The target is a protein from Burkholderiales annotated as a polyhydroxyalkanoic acid synthase, and the sequence here may be one domain of it. Its site is mostly helical and rich in methionine, with a small contribution from strands.

Target sequence: MSDVKFSQAHTLGLEKARELAKQWAEDSAKKMGLECKHTEGADQDTITFERMGVNGLMTVTGTSFDLDVKLGMMMKAFKPMIESEIAKNLGRIIDKASGKA

The binder is a nanobody of 119 residues, starting as: QVQLVESGGGLVQAGGSLRLSCTASGRLGPAYAVAWFRQAPGKEREFLATVAWGTGSTYYMDSVKGRFTISRDKGKNTVYLQMDSLKPEDTAVYYCTAVHYYRPSEKYWGQGTQVTVSS

Computed backbone of the complex, before any changes:
């Protein structure tokens, strides 16, 4: 059961979405102290990310970014903050890449 | 470094109430959460509830949900645990701890306050 579940549709295709996911993972690792592992596949990519008290999985397809995060007991109080940060950061990156301002 | 001091423990009859306090010596910022744990003799330390200092968002274990309320007062740099409908099985030493979201290995513990619930 995830503590944070976020999904964002896009029309970028897998190759472009993969590039954005890499950027998102690098930004997130720097800001939140996460260790990330990006695994590329033919039809989708996965990015796992973790640190003490936070474990997550992003699935990247040609049409979506899907994110599930589990939080340690003490970290569960941060759920609204984490949801807000994910939505803002990922949305900004997608908008910029799709030509929106 | 943040130091935490618990207070408000004591002896209470079953069905009664107590409010515990956890006061920090240093300023807690928006990336902190404060949690209450308890430890009964011969048992492992049990997580009870947590509150995010910045947002006030809370989380409770099912074992205390509805009976215990965690809250914070930023002006007093204090987190409270209001305990109602107390039972003998709530007898334990109660501890508060603070954790920083970005540096979770930097935990700060208080010394504990004894709560004893008599039947």
């Amino acid at each position: 059961m995830s503590d944070v579940k976020f999904s964002q549709a896009h029309t970028l295709g897998l190759e472009k979405a993969r590039e954005l996911a890499k950027q998102w993972a690098e930004d997130s690792a720097k800001k939140m102290g996460l260790e990330c592992k990006h695994t590329e596949g033919a039809d989708q990519d996965t990015i796992t990310f973790e640190r003490m008290g936070v474990n997550g999985l992003m699935t990247v397809t040609g049409t979506s970014f899907d994110l599930d995060v589990k939080l340690g007991m003490m970290m569960k109080a941060f759920k609204p903050m984490i949801e807000s940060e994910i939505a803002k950061n990922l949305g900004r990156i997608i908008d910029k890449a799709s030509g929106k301002a | 470094q943040v130091q935490l001091v618990e207070s408000g423990g004591g002896l209470v009859q079953a069905g009664g109430s107590l409010r515990l306090s956890c006061t920090a010596s240093g300023r807690l910022g928006p990336a902190y959460a404060v949690a209450w744990f308890r430890q009964a003799p011969g048992k492992e330390r049990e997580f009870l509830a947590t509150v995010a200092w910045g947002t006030g968002s809370t989380y409770y274990m099912d074992s205390v949900k509805g009976r215990f309320t965690i809250s914070r007062d930023k002006g007093k740099n204090t987190v409270y645990l209001q305990m109602d409908s107390l039972k003998p099985e709530d007898t334990a030493v109660y501890y508060c701890t603070a954790v920083h979201y970005y540096r979770p290995s930097e935990k700060y513990w208080g010394q504990g306050t004894q709560v004893t619930v008599s039947s």

Numbering runs sequentially along each chain rather than by an antibody scheme. All structures and binding effects are computed, not measured. Each candidate is made from, and compared with, the best design so far, called the reference.

## Candidate 1

How does Ala33 to Phe rate as a change to the binder?

Prediction: Very harmful, most likely. Ala33 in CDR1 rests against the target's Phe78. With Phe there, no reliable binding pose emerges, suggesting too little room for a ring.

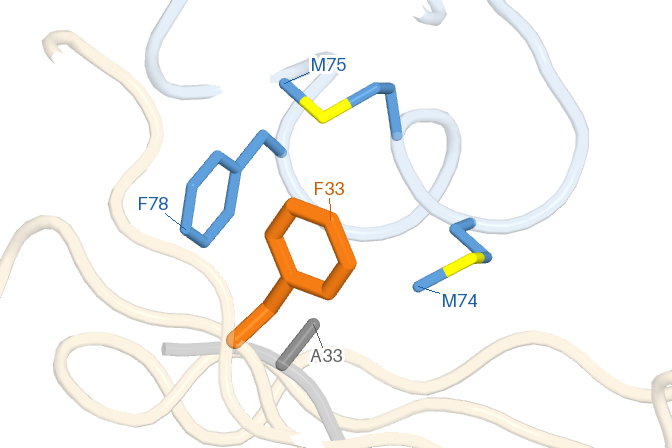
Ala33 to Phe, with the old side chain gray, the new one orange, and the target's Met74, Met75 and Phe78 blue. Only one of the repeated predictions is pictured each time, with dashes for its possible hydrogen bonds; some don't hold up in repeat predictions, and the text doesn't count them.

## Candidate 2

Does combining Ala31 to Tyr, Ala33 to Arg, Tyr59 to Met and Tyr102 to Asp improve on the reference?

Prediction: No, binding declines sharply. In the reference, binder residues 31 and 33 lie by the target's Phe78, 59 meets its Lys76, and 102 its Met32. The candidate cannot be placed with confidence. New charges beside nonpolar residues may hurt, but no substitution can be singled out.

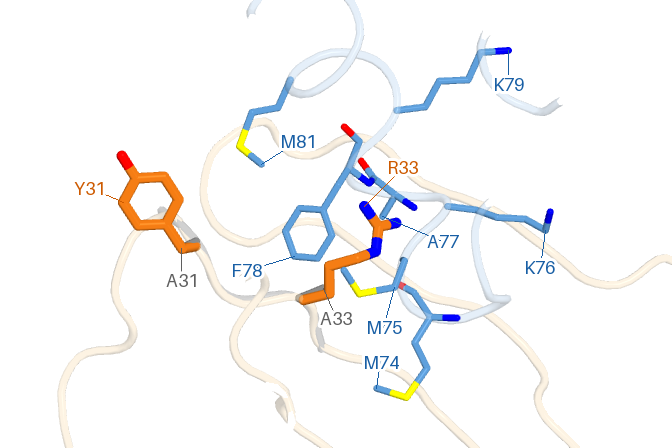
Ala33 to Arg and Ala31 to Tyr, overlaid on the reference pose near the target's Met74, Phe78 and Met81.

## Candidate 3

What consequence does Val51 to Pro have for binding?

Prediction: Binding becomes much weaker. Val51 in CDR2 only grazes the target's Ala77, so lost contact hardly explains why the pose turns uncertain. Proline may distort the backbone supporting its neighbours.

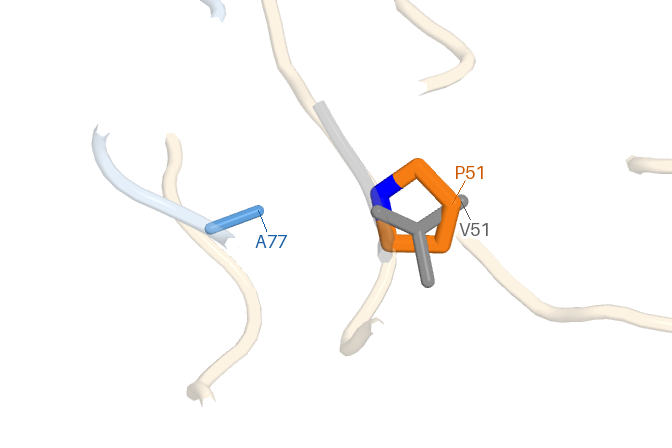
Val51 to Pro, overlaid on the reference pose beside the target's Ala77.

## Candidate 4

How would you rate Tyr101 to Phe?

Prediction: Beneficial, most likely. This CDR3 ring keeps its packing against the target's Met32, Phe78, Met81 and Ile82, trading Met75 for Val54, and the backbone still hydrogen-bonds to the target's Arg51. Dropping the hydroxyl probably suits this nonpolar pocket. Although the binder's Ser57 loses a hydrogen bond, this becomes the reference.

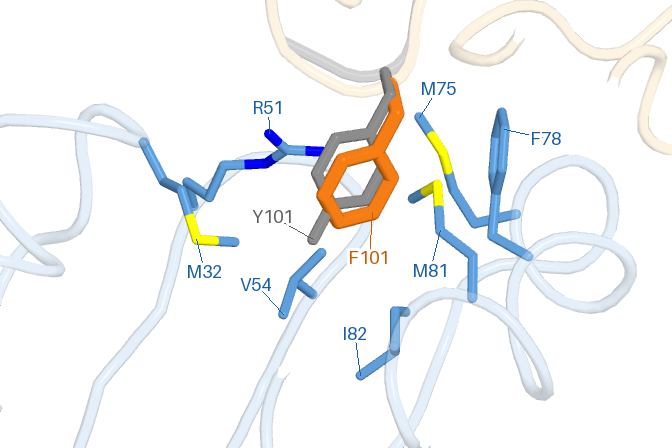
Tyr101 to Phe among the target's Met32, Val54, Phe78, Met81 and Ile82.

## Candidate 5

Is binding improved by Ala31 to Ser, Ala33 to Val, Phe101 to Leu and Tyr102 to Phe together?

Prediction: No, it declines. Val33 adds contact with the target's Met74, but Leu101 no longer reaches its Val54, Met81 or Ile82, and Phe102 loses its Lys31. An underfilled pocket is a plausible cause, though not an isolated one.

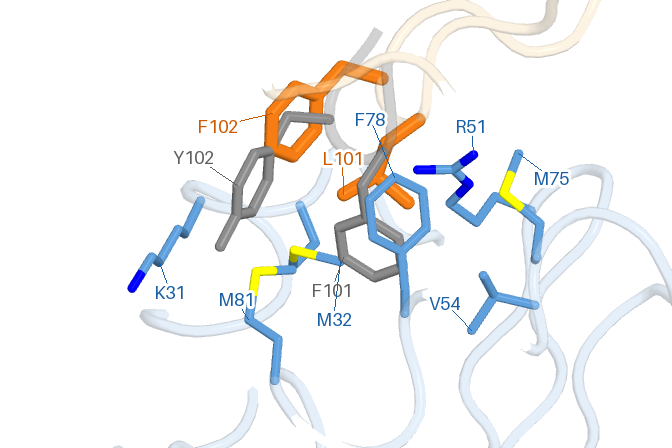
Phe101 to Leu and Tyr102 to Phe near the target's Lys31, Met32 and Phe78.

## Candidate 6

What does Val99 to Phe do to binding?

Prediction: Binding becomes stronger. Val99 in CDR3 touches the target's Met74, while Phe reaches Phe78 as well, probably covering more nonpolar surface. The binder's Ala35 and Thr97 loosen from Met74 and Thr50 loses a hydrogen bond, but Ser57 regains its bond to the target's Ala77 backbone. Phe99 is carried forward.

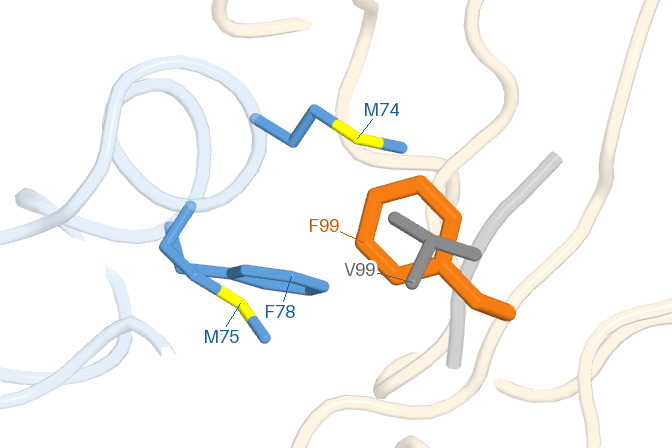
Val99 to Phe beside the target's Met74, Met75 and Phe78.

## Candidate 7

How does Phe101 to Asp rate?

Prediction: Severely harmful, most likely. The ring filling the target's pocket gives way to a short, charged side chain, and no dependable pose remains. Burying a carboxylate there is probably costly.

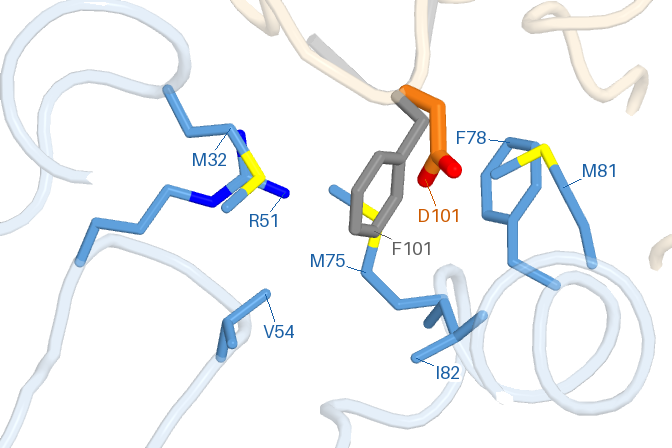
Phe101 to Asp, overlaid on the reference pose among the target's Met32, Phe78 and Ile82.

## Candidate 8

Compared with the reference, does the Tyr102 to Ala version bind better?

Prediction: No, binding is on a par. Tyr102 in CDR3 leans on the target's Lys31 and Met32, whereas Ala makes a backbone hydrogen bond to its Arg51. The ring seems dispensable, or the bond compensates. The reference keeps Tyr102.

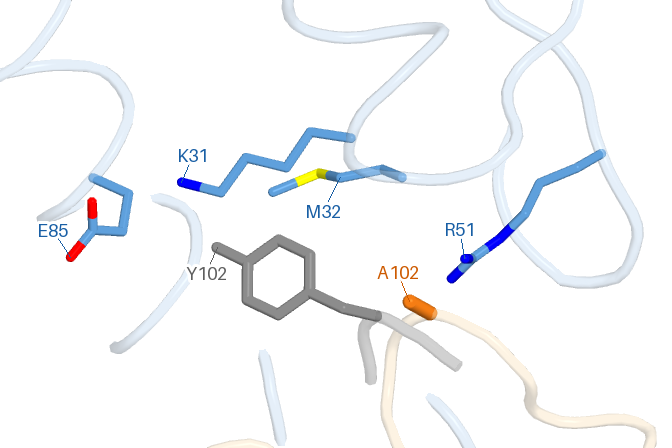
Tyr102 to Ala near the target's Lys31, Met32 and Arg51.

## Candidate 9

What follows from Ala52 to Tyr, Thr55 to Val, Phe99 to Val and Tyr102 to Met?

Prediction: Binding becomes far weaker. No pose is convincing. The set removes the helpful ring against the target's Met74 and Phe78, and Tyr52 may crowd its Ala77, where alanine fits. Their separate effects are unknown.

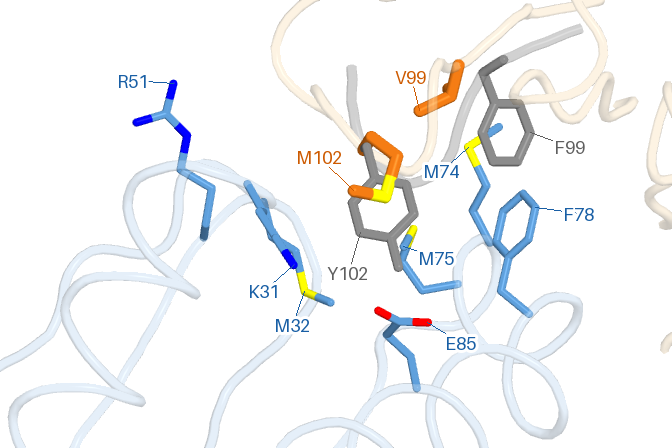
Phe99 to Val and Tyr102 to Met near the target's Met32, Met74 and Phe78.

## Candidate 10

How would you rate Tyr32 to Asn, Thr50 to Ser, Ser57 to Arg and Tyr59 to Val as a set?

Prediction: Very harmful, most likely. In CDR2, Ser50 only brushes the target's Met74, Val59 loses its Met73, and Arg57 bonds to the backbone of its Lys76 instead of Ala77. Binder position 32 stays peripheral. Thinner packing on the methionines may contribute.

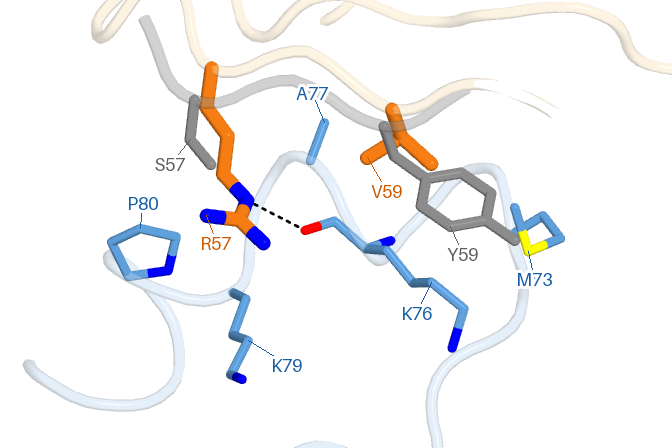
Ser57 to Arg and Tyr59 to Val near the target's Met73, Lys76, Ala77 and Pro80.

## Candidate 11

Do Ala33 to Ile, Ala35 to Ile, Ala52 to Leu and Tyr59 to Arg improve binding?

Prediction: No, it declines steeply. The three alanines face the target's Phe78, Met74 and Ala77 respectively, and Tyr59 lies on its Met73 and Lys76. The candidate has no trustworthy pose, perhaps because added bulk holds the surfaces apart.

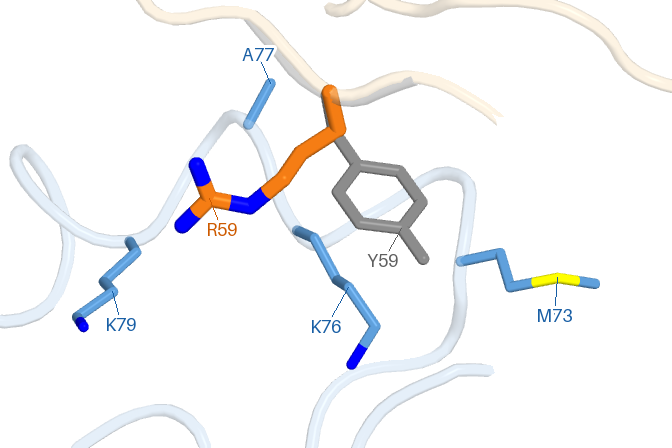
Tyr59 to Arg, overlaid on the reference pose near the target's Met73 and Lys76.

## Candidate 12

What consequence does Ala33 to Phe have with Phe99 and Phe101 in place?

Prediction: Binding becomes much weaker. Alanine still sits against the target's Phe78, and the ring again leaves the pose unresolved, consistent with crowding.

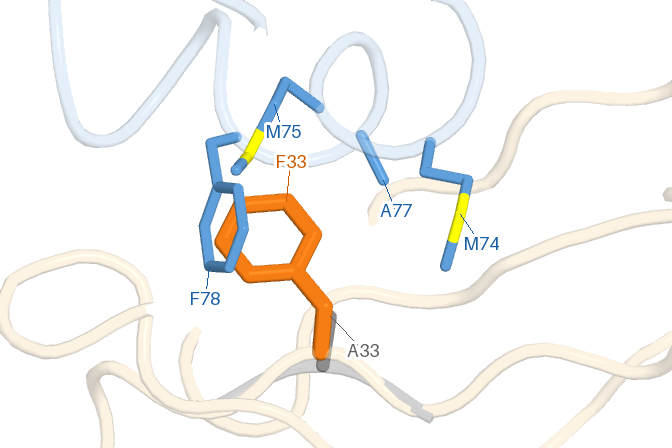
Ala33 to Phe, overlaid on the reference pose near the target's Met74 and Phe78.

## Candidate 13

How does Ser105 to Glu rate?

Prediction: Neutral, most likely. Ser105 in CDR3 has no lasting contact. Glu reaches the target's Met52, and the binder's Tyr102 gains a hydrogen bond to the target's Lys31. These additions bring no evident benefit, and the reference stands.

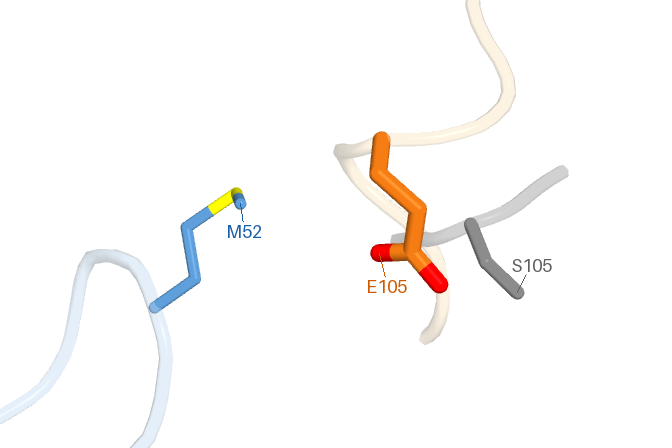
Ser105 to Glu beside the target's Met52.

## Candidate 14

Does the version with Tyr32 to Trp, Pro104 to Thr, Ser105 to Glu and Glu106 to Lys bind better?

Prediction: Yes, binding improves. Trp32 in CDR1, like Tyr, only skims the target's Phe78. In CDR3, Thr104 gives up proline's packing on the target's Arg51, Met52 and Met75, while residues 105 and 106 make no steady contact. The binder's Tyr102 gains the target's Met81, but the contacts do not clearly explain the result. All four substitutions are carried forward.

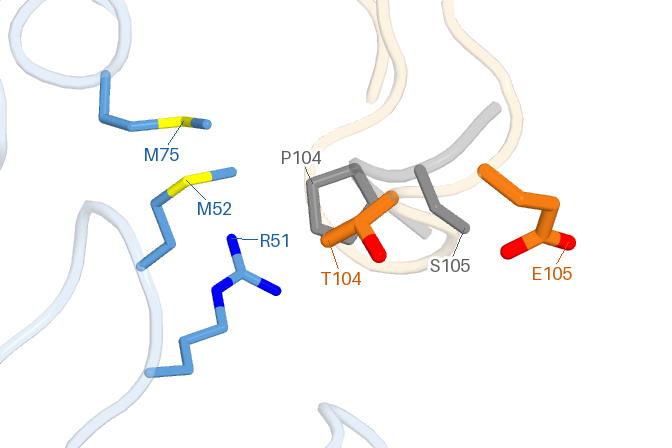
Pro104 to Thr and Ser105 to Glu near the target's Arg51, Met52 and Met75.

## Candidate 15

What does Phe101 to Trp do to binding?

Prediction: Binding becomes weaker. Trp keeps most pocket contacts but loses the target's Val54, while the binder's Phe99 and Tyr102 lose the target's Met75 and Met81 respectively. The larger ring may fit less deeply and displace its neighbours.

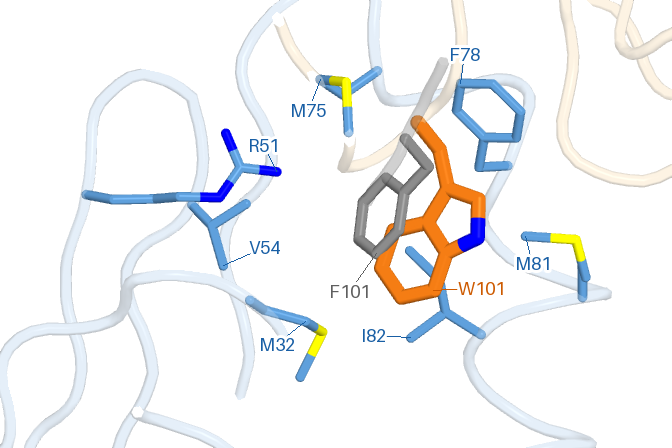
Phe101 to Trp among the target's Met32, Val54, Met75 and Phe78.

## Candidate 16

How would you rate Thr58 to Ile?

Prediction: Neutral, most likely. Either side chain at this CDR2 position scarcely meets the target's Ala77, so polarity probably matters little here. Thr58 stays.

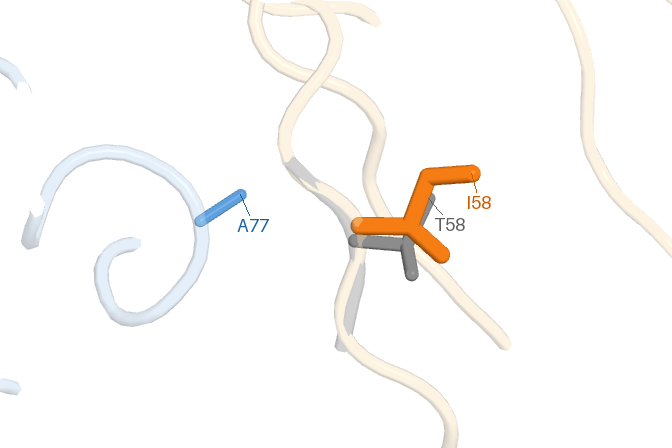
Thr58 to Ile beside the target's Ala77.

## Candidate 17

Does Ala33 to Phe improve binding now that its neighbour is Trp32?

Prediction: No, binding declines greatly. Alanine's contact with the target's Phe78 again gives way to an uncertain pose, suggesting the space remains tight.

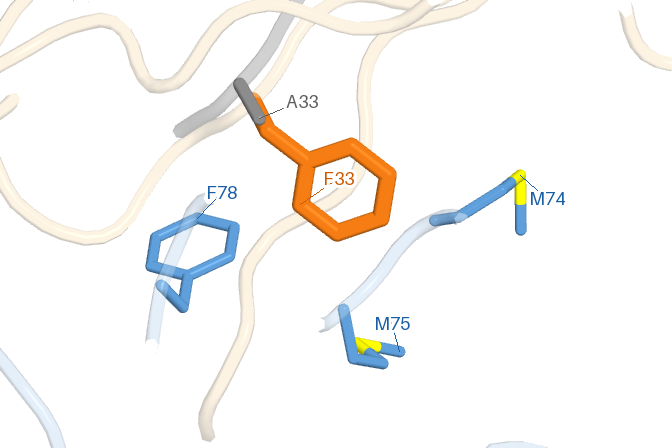
Ala33 to Phe near the target's Met74, Met75 and Phe78.

## The resulting design

The best design is candidate 14, predicted to bind far better than the start. It carries Tyr32 to Trp, Val99 to Phe, Tyr101 to Phe, Pro104 to Thr, Ser105 to Glu and Glu106 to Lys.

Final sequence: QVQLVESGGGLVQAGGSLRLSCTASGRLGPAWAVAWFRQAPGKEREFLATVAWGTGSTYYMDSVKGRFTISRDKGKNTVYLQMDSLKPEDTAVYYCTAFHFYRTEKKYWGQGTQVTVSS

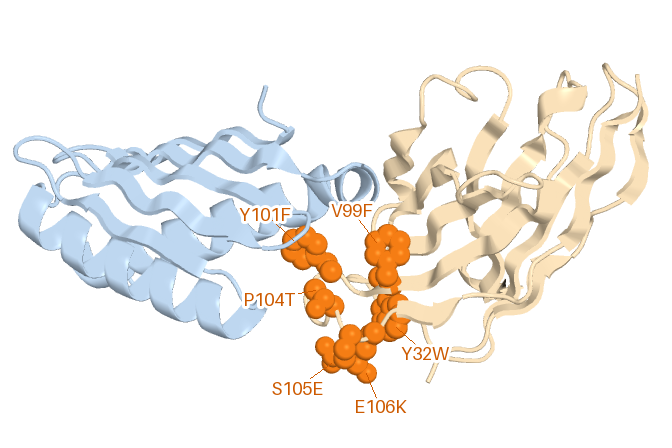
The final complex, with the target pale blue, the binder pale orange and the substituted side chains as orange spheres.

## What does this target want from a binder?

The predictions favor two nonpolar rings in CDR3. Phe101 fills the pocket formed by the target's Met32, Val54, Met75, Phe78, Met81 and Ile82, outperforming Tyr, Trp and especially Asp. Phe99 covers the target's Met74, Met75 and Phe78 and is preferred to Val.

Around them, the binder's Phe37, Phe47, Thr50, Tyr59 and Met61 cradle the target's Met73 and Met74, while Ser57 bonds to the target's backbone. Binder positions 58, 102 and 105 tolerate the single substitutions tried.

The predictions also favor keeping Ala33 small and avoiding proline at 51. Less certainly, since the evidence comes from combined substitutions, they argue against enlarging Ala35 and Ala52 or trimming Thr50 and Tyr59.